The starting design is a 64-residue helical minibinder that lays its second helix across a largely aromatic pocket of a peptidyl-prolyl cis-trans isomerase. All structures and changes in binding described here come from computation, not from experiment.

Target sequence: MSNELEIIDLKVGEGKEAVKGALITTHYTGWLEDGTKFDSSIDRGNYFECVIGTGRVIKGWDQGIMGMKVGGKRKLIVPAHLAYGERKMGKIIPANSNLIFEIELFDVKTRD

Starting design: QLEEKELKKLAKKAFKEIKKELGEKGGRNFPTLMAADRYADKFVKSEEDKDRLIDLIMDLFAEQ

Modelled complex:
Amino acid sequence: MSNELEIIDLKVGEGKEAVKGALITTHYTGWLEDGTKFDSSIDRGNYFECVIGTGRVIKGWDQGIMGMKVGGKRKLIVPAHLAYGERKMGKIIPANSNLIFEIELFDVKTRD
Amino acid sequence: QLEEKELKKLAKKAFKEIKKELGEKGGRNFPTLMAADRYADKFVKSEEDKDRLIDLIMDLFAEQ
């Protein structure tokens, strides 16, 4: 059905904007399309930090988090080709999985 | 096609590097999976070997 990344702002933040190459601090929860939660940084009680826009995370994140502002929250519906495609991943994500994330942005650090 | 013994050596190497990157946050979770994928891309060329290597890395995190 949808072959495109779906980006839904659940809350629009007022803080610093995530741009390519920024170090971002997030909380996320990820689900398989059938509703199975495969991971949540909230459940573990610690943030996830990553560099955005440079291929360090799945394409759906690089594309879908771009332009978020600190204080914001997004739902991403990520088609498999912007995640892991036909590959199964570590007995956690089946082959051909579309992924659903909720991502909250807490900090953005940029360099020159 | 890499031999299992060589893949296990690469998996231990990647496991150590990912632990340096993620610290105590490494485990059976999405950040570890994404890092394992990056290291598999670096270490091996075939998709079959990448899948095998990722499985081995995630097994090591499950055992810690």
């Amino acid at each position: 059905m949808s072959n495109e990344l779906e980006i839904i702002d659940l809350k629009v933040g007022e803080g610093k904007e995530a741009v390519k190459g920024a170090l971002i601090t997030t909380h996320y929860t990820g689900w398989l399309e059938d509703g199975t939660k495969f991971d949540s940084s909230i459940d573990r009680g610690n943030y996830f930090e990553c560099v955005i826009g440079t291929g360090r995370v799945i394409k759906g994140w690089d594309q879908g988090i771009m332009g978020m502002k600190v204080g914001g929250k997004r739902k991403l519906i990520v088609p498999a080709h912007l995640a892991y495609g036909e590959r199964k991943m570590g007995k956690i994500i089946p082959a051909n999985s579309n992924l659903i994330f909720e991502i909250e942005l807490f900090d953005v650090k940029t360099r020159d | 096609q890499l031999e299992e013994k060589e893949l296990k050596k690469l998996a231990k190497k990647a496991f150590k590097e990912i632990k340096k990157e993620l610290g105590e946050k490494g485990g059976r979770n999405f950040p570890t999976l994404m890092a394992a994928d990056r290291y598999a891309d670096k270490f091996v060329k075939s998709e079959e070997d990448k899948d095998r290597l990722i499985d081995l890395i995630m097994d090591l995190f499950a055992e810690q």

The binder's Phe30, early in helix 2, sits among the target's Tyr28, Phe38, Asp39, Ile58, Tyr84, Ile93 and Phe101, and its backbone hydrogen-bonds to Asp39. The binder's Pro31, Leu33 and Met34 cover nearby hydrophobic surface. Its Asp37, with Glu47 and Asp55 of helix 3, forms salt bridges to a target loop bearing Arg87 and Lys88. This design is the first reference, and any variant that outranks the reference replaces it.

With p.Pro31Phe and p.Met34Tyr, both in helix 2, predicted binding is greatly reduced. In the reference, Pro31 rests against the target's Tyr28 and Phe48, and Met34 against its Phe48 and Val57. The variant cannot be placed reliably on the target. Two bulky rings may crowd a surface that suits a compact proline and a flexible methionine, though their effects cannot be separated.

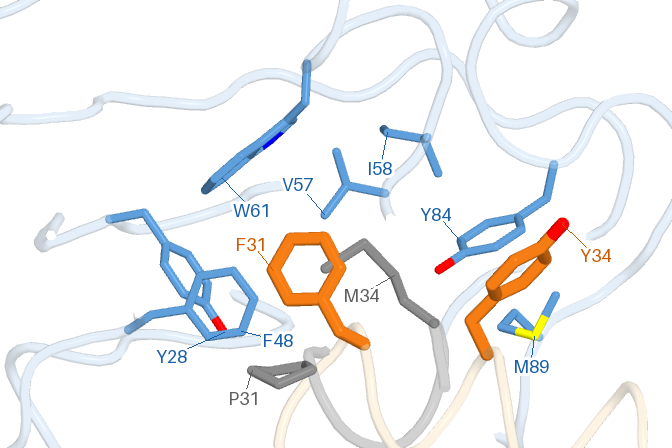
The edits p.Pro31Phe and p.Met34Tyr near target Tyr28, Phe48 and Val57, with old side chains gray, new ones orange and target residues blue. Each close-up shows one of several predicted models, with close polar atoms joined by dashes; the text goes by what most predictions agree on, which may be fewer bonds.

The single edit p.Leu33Ile ranks far lower. Leu33, in helix 2, lies against the target's Met89 and Ile93, whereas the isoleucine variant has no dependable bound position. Isoleucine is just as greasy but branches closer to the backbone, which may spoil the fit or strain the helix.

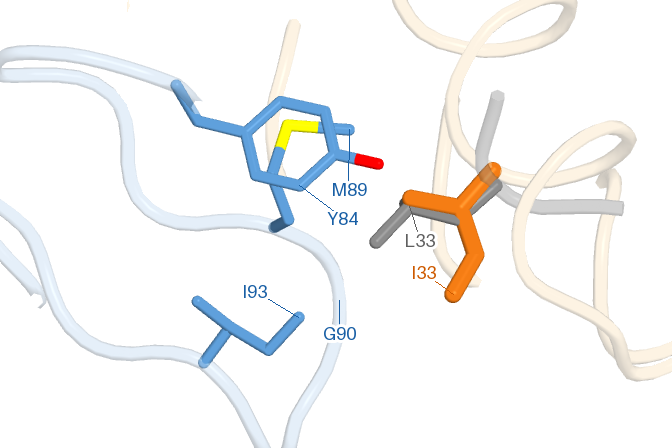
The edit p.Leu33Ile beside target Tyr84, Met89 and Ile93.

A variant combining p.Phe30Val and p.Ile54Val is expected to be a weaker binder. Phe30 fills the aromatic pocket, and Ile54, in helix 3, touches the target's Met89. With both shortened, the binding geometry is uncertain. Valine probably leaves much of the pocket empty, although this pair alone cannot assign the loss.

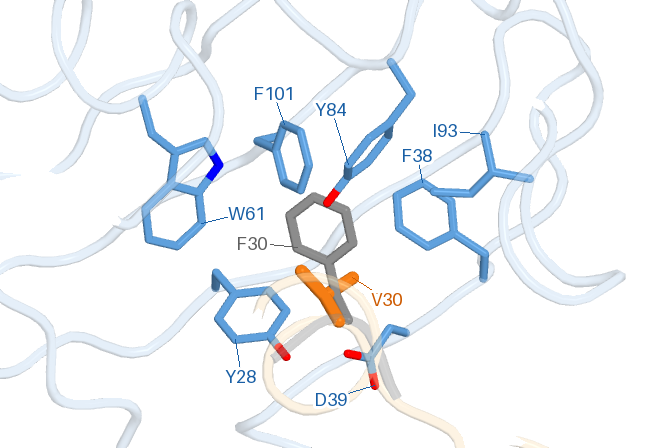
The edit p.Phe30Val among target Tyr28, Phe38, Tyr84 and Phe101.

For p.Lys25Arg together with p.Phe30Asp, predicted binding is sharply reduced. Lys25, in the loop before helix 2, donates a hydrogen bond to the backbone of the target's Tyr47, something arginine could in principle also do. No trustworthy complex emerges. The likelier culprit is aspartate, since burying a carboxylate among aromatic rings means stripping away its water with little in return.

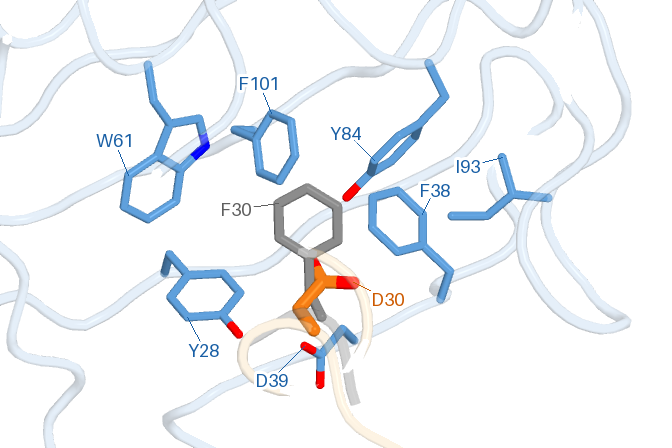
The edit p.Phe30Asp among target Tyr28, Phe38, Asp39 and Phe101.

The charge reversal p.Asp41Lys leaves predicted binding essentially unchanged. Asp41, in helix 2, has no persistent target contact in the reference, while the lysine comes near the target's Arg87. Like charges repel, but a flexible side chain with access to water may soften the cost. The edit is not kept.

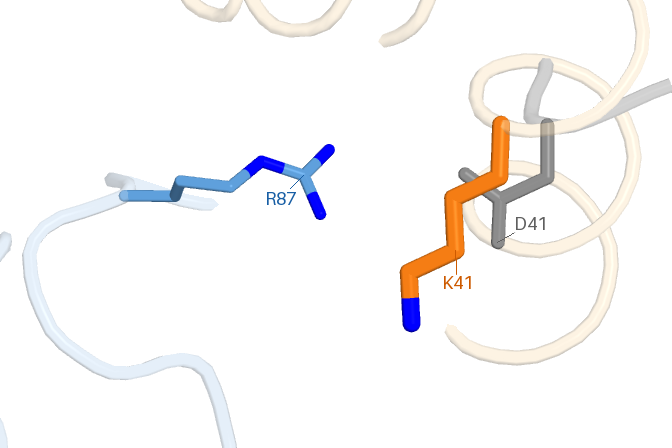
The edit p.Asp41Lys near target Arg87.

The pair p.Arg28Val and p.Ile54Val ranks about level with the reference and is set aside. Valine at the binder's loop position 28 still touches the target's Ile92, and Val54 still reaches its Met89, so a small hydrophobic group seems enough at both. This also points to p.Phe30Val as the cause of the earlier loss involving Val54.

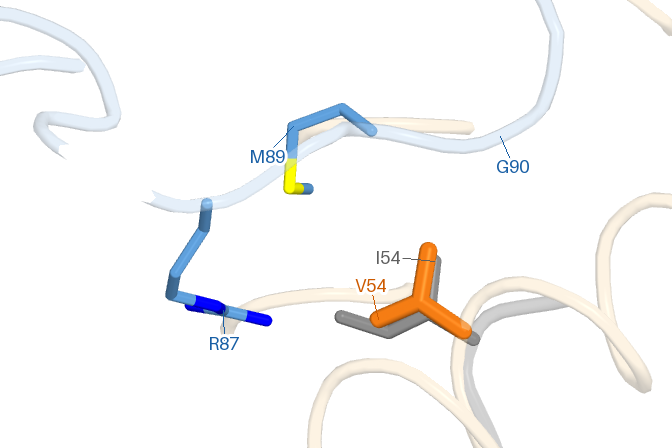
The edit p.Ile54Val beside target Arg87, Met89 and Gly90.

With p.Ala40Val in helix 2 and p.Asp51Glu in helix 3, the design is expected to be a stronger binder. Asp51 only grazes the target's Arg87 and Lys88, but Glu51 lies along Arg87 and hydrogen-bonds to the backbone of Lys88. Val40 brushes Arg87, where alanine made no steady contact, while the binder's Phe30 loses touch with target Ile93. Glutamate's extra reach is a plausible explanation, though valine may contribute. Both edits enter the reference.

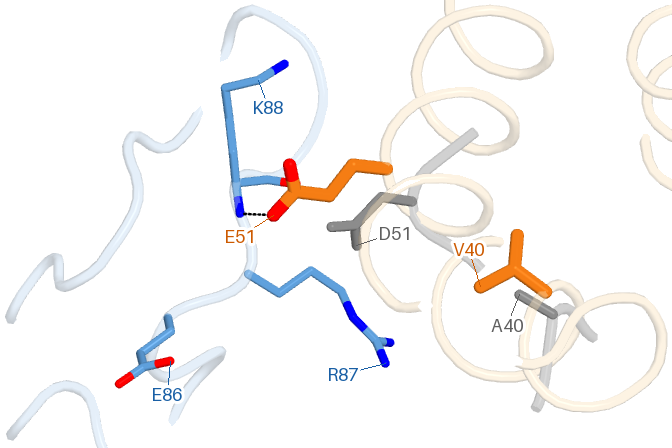
The edits p.Asp51Glu and p.Ala40Val beside target Glu86, Arg87 and Lys88.

Introducing p.Leu33Pro and p.Glu47Met gives a variant that ranks much lower. In the current reference, Leu33 nestles against the target's Met89, Ile92 and Ile93, and Glu47 pairs with its Arg87. The new arrangement cannot be modelled with any assurance. Proline lacks the amide hydrogen a helix uses and methionine cannot form a salt bridge, so either could do harm.

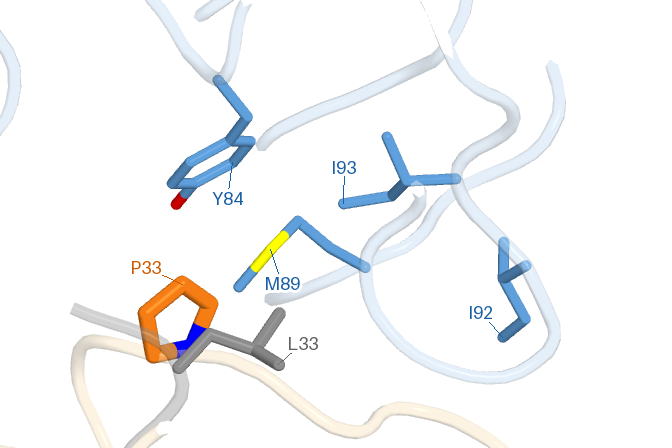
The edit p.Leu33Pro near target Met89, Ile92 and Ile93.

Predicted binding is reduced by p.Asn29Gln, in the loop leading into helix 2. Asn29 leans on the target's Arg44, whereas the longer glutamine meets its Asp39. The binder's Lys25 also loses its hydrogen bond to target Tyr47, and its Arg28 leaves target Ile92. One added methylene appears to shift how the whole loop sits.

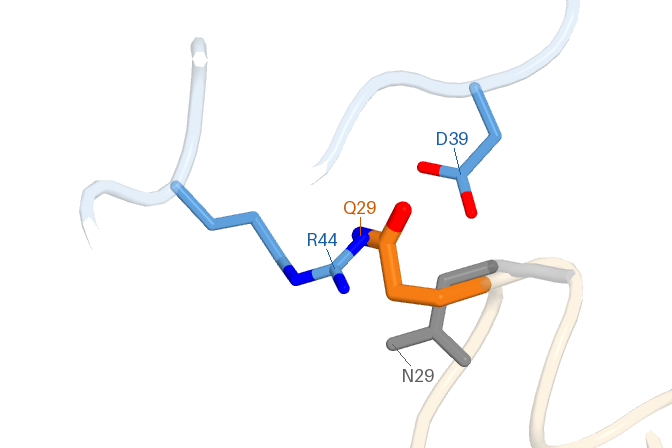
The edit p.Asn29Gln near target Asp39 and Arg44.

Making p.Phe30Met and p.Glu51Thr together has little effect on predicted binding. Met30 keeps the target's Tyr28, Phe38 and Phe101 and the backbone bond to Asp39, but gives up Ile58, Trp61 and Tyr84, all of which phenylalanine reaches in this reference. Thr51 touches target Lys88 without glutamate's hydrogen bond or its contact with Arg87. Elsewhere, the binder's Asp37 gains a backbone hydrogen bond to Arg87, and its Lys25 loses the one to Tyr47. A long, nonpolar side chain seems an adequate pocket filler, but neither edit is retained.

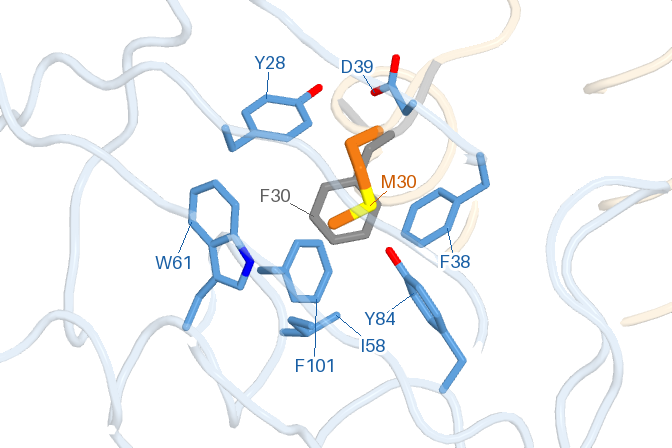
The edit p.Phe30Met among target Tyr28, Phe38, Trp61 and Phe101.

The variant carrying p.Phe30Arg and p.Glu47Asp is expected to be a much weaker binder. It has no well-defined placement. Arginine offers a charged group to the pocket that held phenylalanine, and the shorter Asp47 may fall short of the target's Arg87. After the result with aspartate at position 30, buried charge is the stronger suspect.

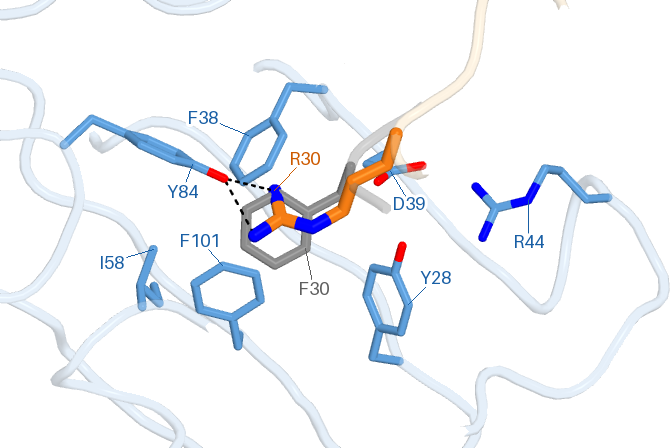
The edit p.Phe30Arg among target Tyr28, Phe38, Asp39 and Phe101.

With p.Phe30Lys and p.Pro31His, the design ranks far lower. Its contacts cannot be read reliably. Lysine brings a charge to the aromatic pocket, and histidine puts a larger, polar ring where proline met the target's hydrophobic surface at Phe48. Methionine's tolerance at position 30 suggests that lysine's charge matters more than its missing ring, though histidine may share the blame.

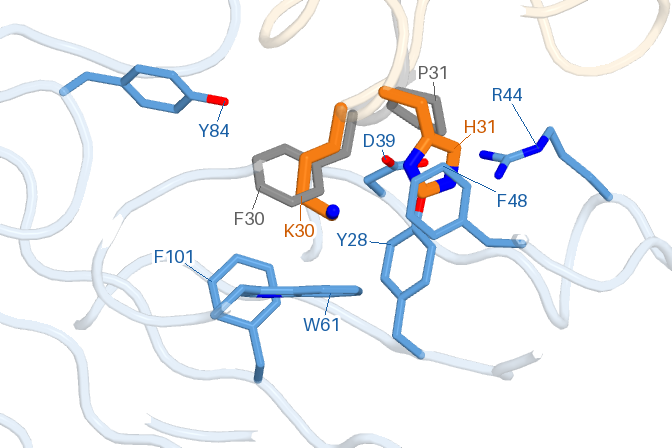
The edits p.Phe30Lys and p.Pro31His near target Tyr28, Phe48 and Phe101.

On its own, p.Asn29Leu is expected to make a weaker binder. Leucine trades asparagine's contact with the target's Arg44 for contacts with Asp39 and Ile92, including a backbone hydrogen bond to Asp39. The binder's Arg28 moves from Ile92 to Arg44, and its Asp37 gains a backbone bond to Arg87. However, its Leu33 loses Ile92 and its Lys25 loses the bond to Tyr47. As with glutamine, the loop's contacts rearrange, suggesting that asparagine helps maintain a favorable shape.

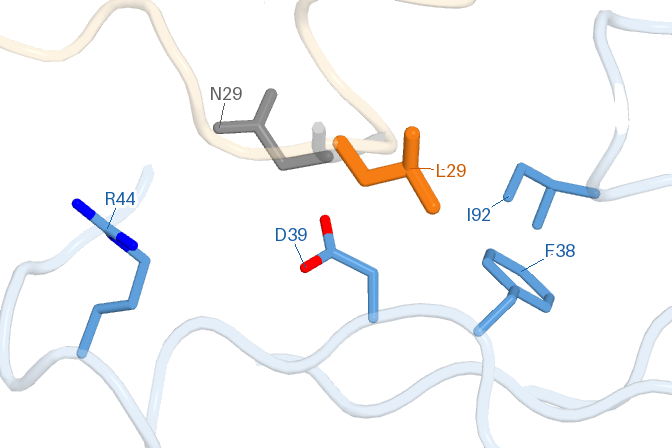
The edit p.Asn29Leu near target Asp39, Arg44 and Ile92.

Predicted binding is improved by p.Tyr39Phe, which removes a hydroxyl from helix 2. Neither ring makes a lasting contact with the target, and the only other change is that the binder's Met34 loses a contact with target Ile58. The contacts do not explain the gain, though better packing within the binder is one possibility. The edit is carried forward.

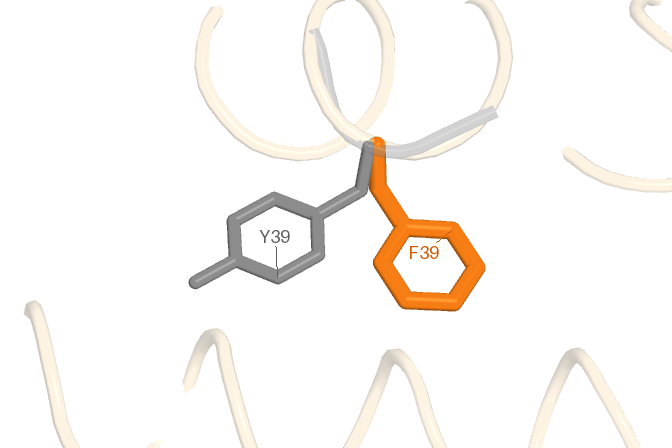
The edit p.Tyr39Phe, with no target residue close enough to be drawn.

The combination of p.Glu21Tyr in helix 1 and p.Asp55Glu in helix 3 ranks higher. Tyr21 gives up glutamate's salt bridge to the target's Arg56 and finds no steady partner. Glu55 switches the salt bridge at its position from target Lys88 to Lys91 and also lies against Gly90. The binder's Lys25 and Arg38 lose packing contacts with target Asn46 and Arg56, respectively. The longer acid may suit this basic loop better, but neither edit is tested alone. Both join the reference.

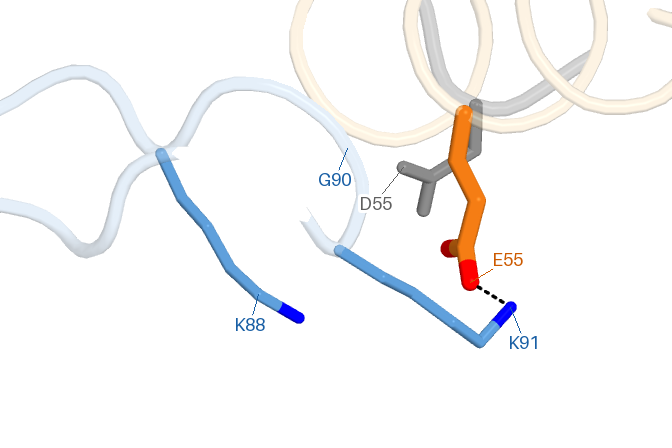
The edit p.Asp55Glu beside target Lys88, Gly90 and Lys91.

When the reversion p.Tyr21Glu is paired with p.Phe43Gln in helix 2, predicted binding is reduced. Neither position holds a steady target contact before or after, so the bridge to target Arg56 does not return. The binder's Glu51 loses its hydrogen bond and packing with target Lys88, and its Ile54 leaves Arg87. New contacts join binder Pro31 to Arg44, Lys50 to Arg87 and Glu55 to Lys88. Replacing aromatic residues with polar ones may loosen the binder's own helices, but the result does not isolate the value of Tyr21.

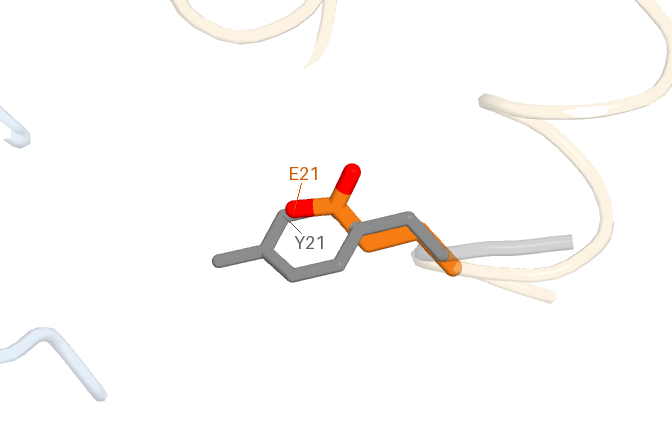
The edit p.Tyr21Glu, with no target residue near enough to be shown.

The best design overall carries p.Glu21Tyr, p.Tyr39Phe, p.Ala40Val, p.Asp51Glu and p.Asp55Glu. It is expected to be a much stronger binder than the starting design, and its modelled interface is well defined.

Final design: QLEEKELKKLAKKAFKEIKKYLGEKGGRNFPTLMAADRFVDKFVKSEEDKERLIELIMDLFAEQ

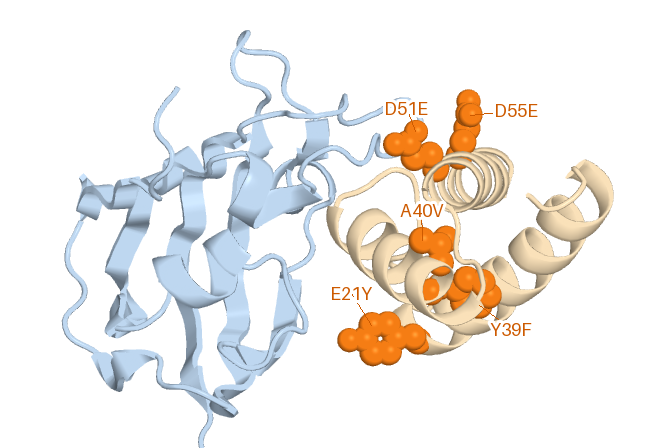
The whole final complex, with the target pale blue, the binder pale orange and side chains that differ from the start as orange spheres.

For this target, the predictions favor a large nonpolar side chain at binder position 30, seated in the pocket lined by the target's Tyr28, Phe38, Trp61, Tyr84 and Phe101. Phenylalanine serves, and methionine appears tolerable. Around it, they favor keeping the binder's compact Pro31 and flexible Met34 against target Phe48, and its Leu33 against Met89, Ile92 and Ile93. The binder's Asn29 is preferred in the preceding loop, while positions 28 and 54 accept valine.

Along the target's basic loop, the predictions favor acids with enough reach. In the final model, the binder's Asp37, Asp41 and Glu47 pair with target Arg87, although position 41 accepted lysine in the starting design. Its Glu51 bonds to the backbone of Lys88, and its Glu55 pairs with Lys91. Away from the target, Phe39 is preferred to tyrosine in the binder.

The changes to avoid are those found in the lower-ranking variants: a charged or small residue at binder position 30, isoleucine or proline at 33, glutamine or leucine at 29, and larger rings at 31 and 34. Variants that replace Glu47 or Phe43 also rank lower, though each carries another edit that could account for the loss.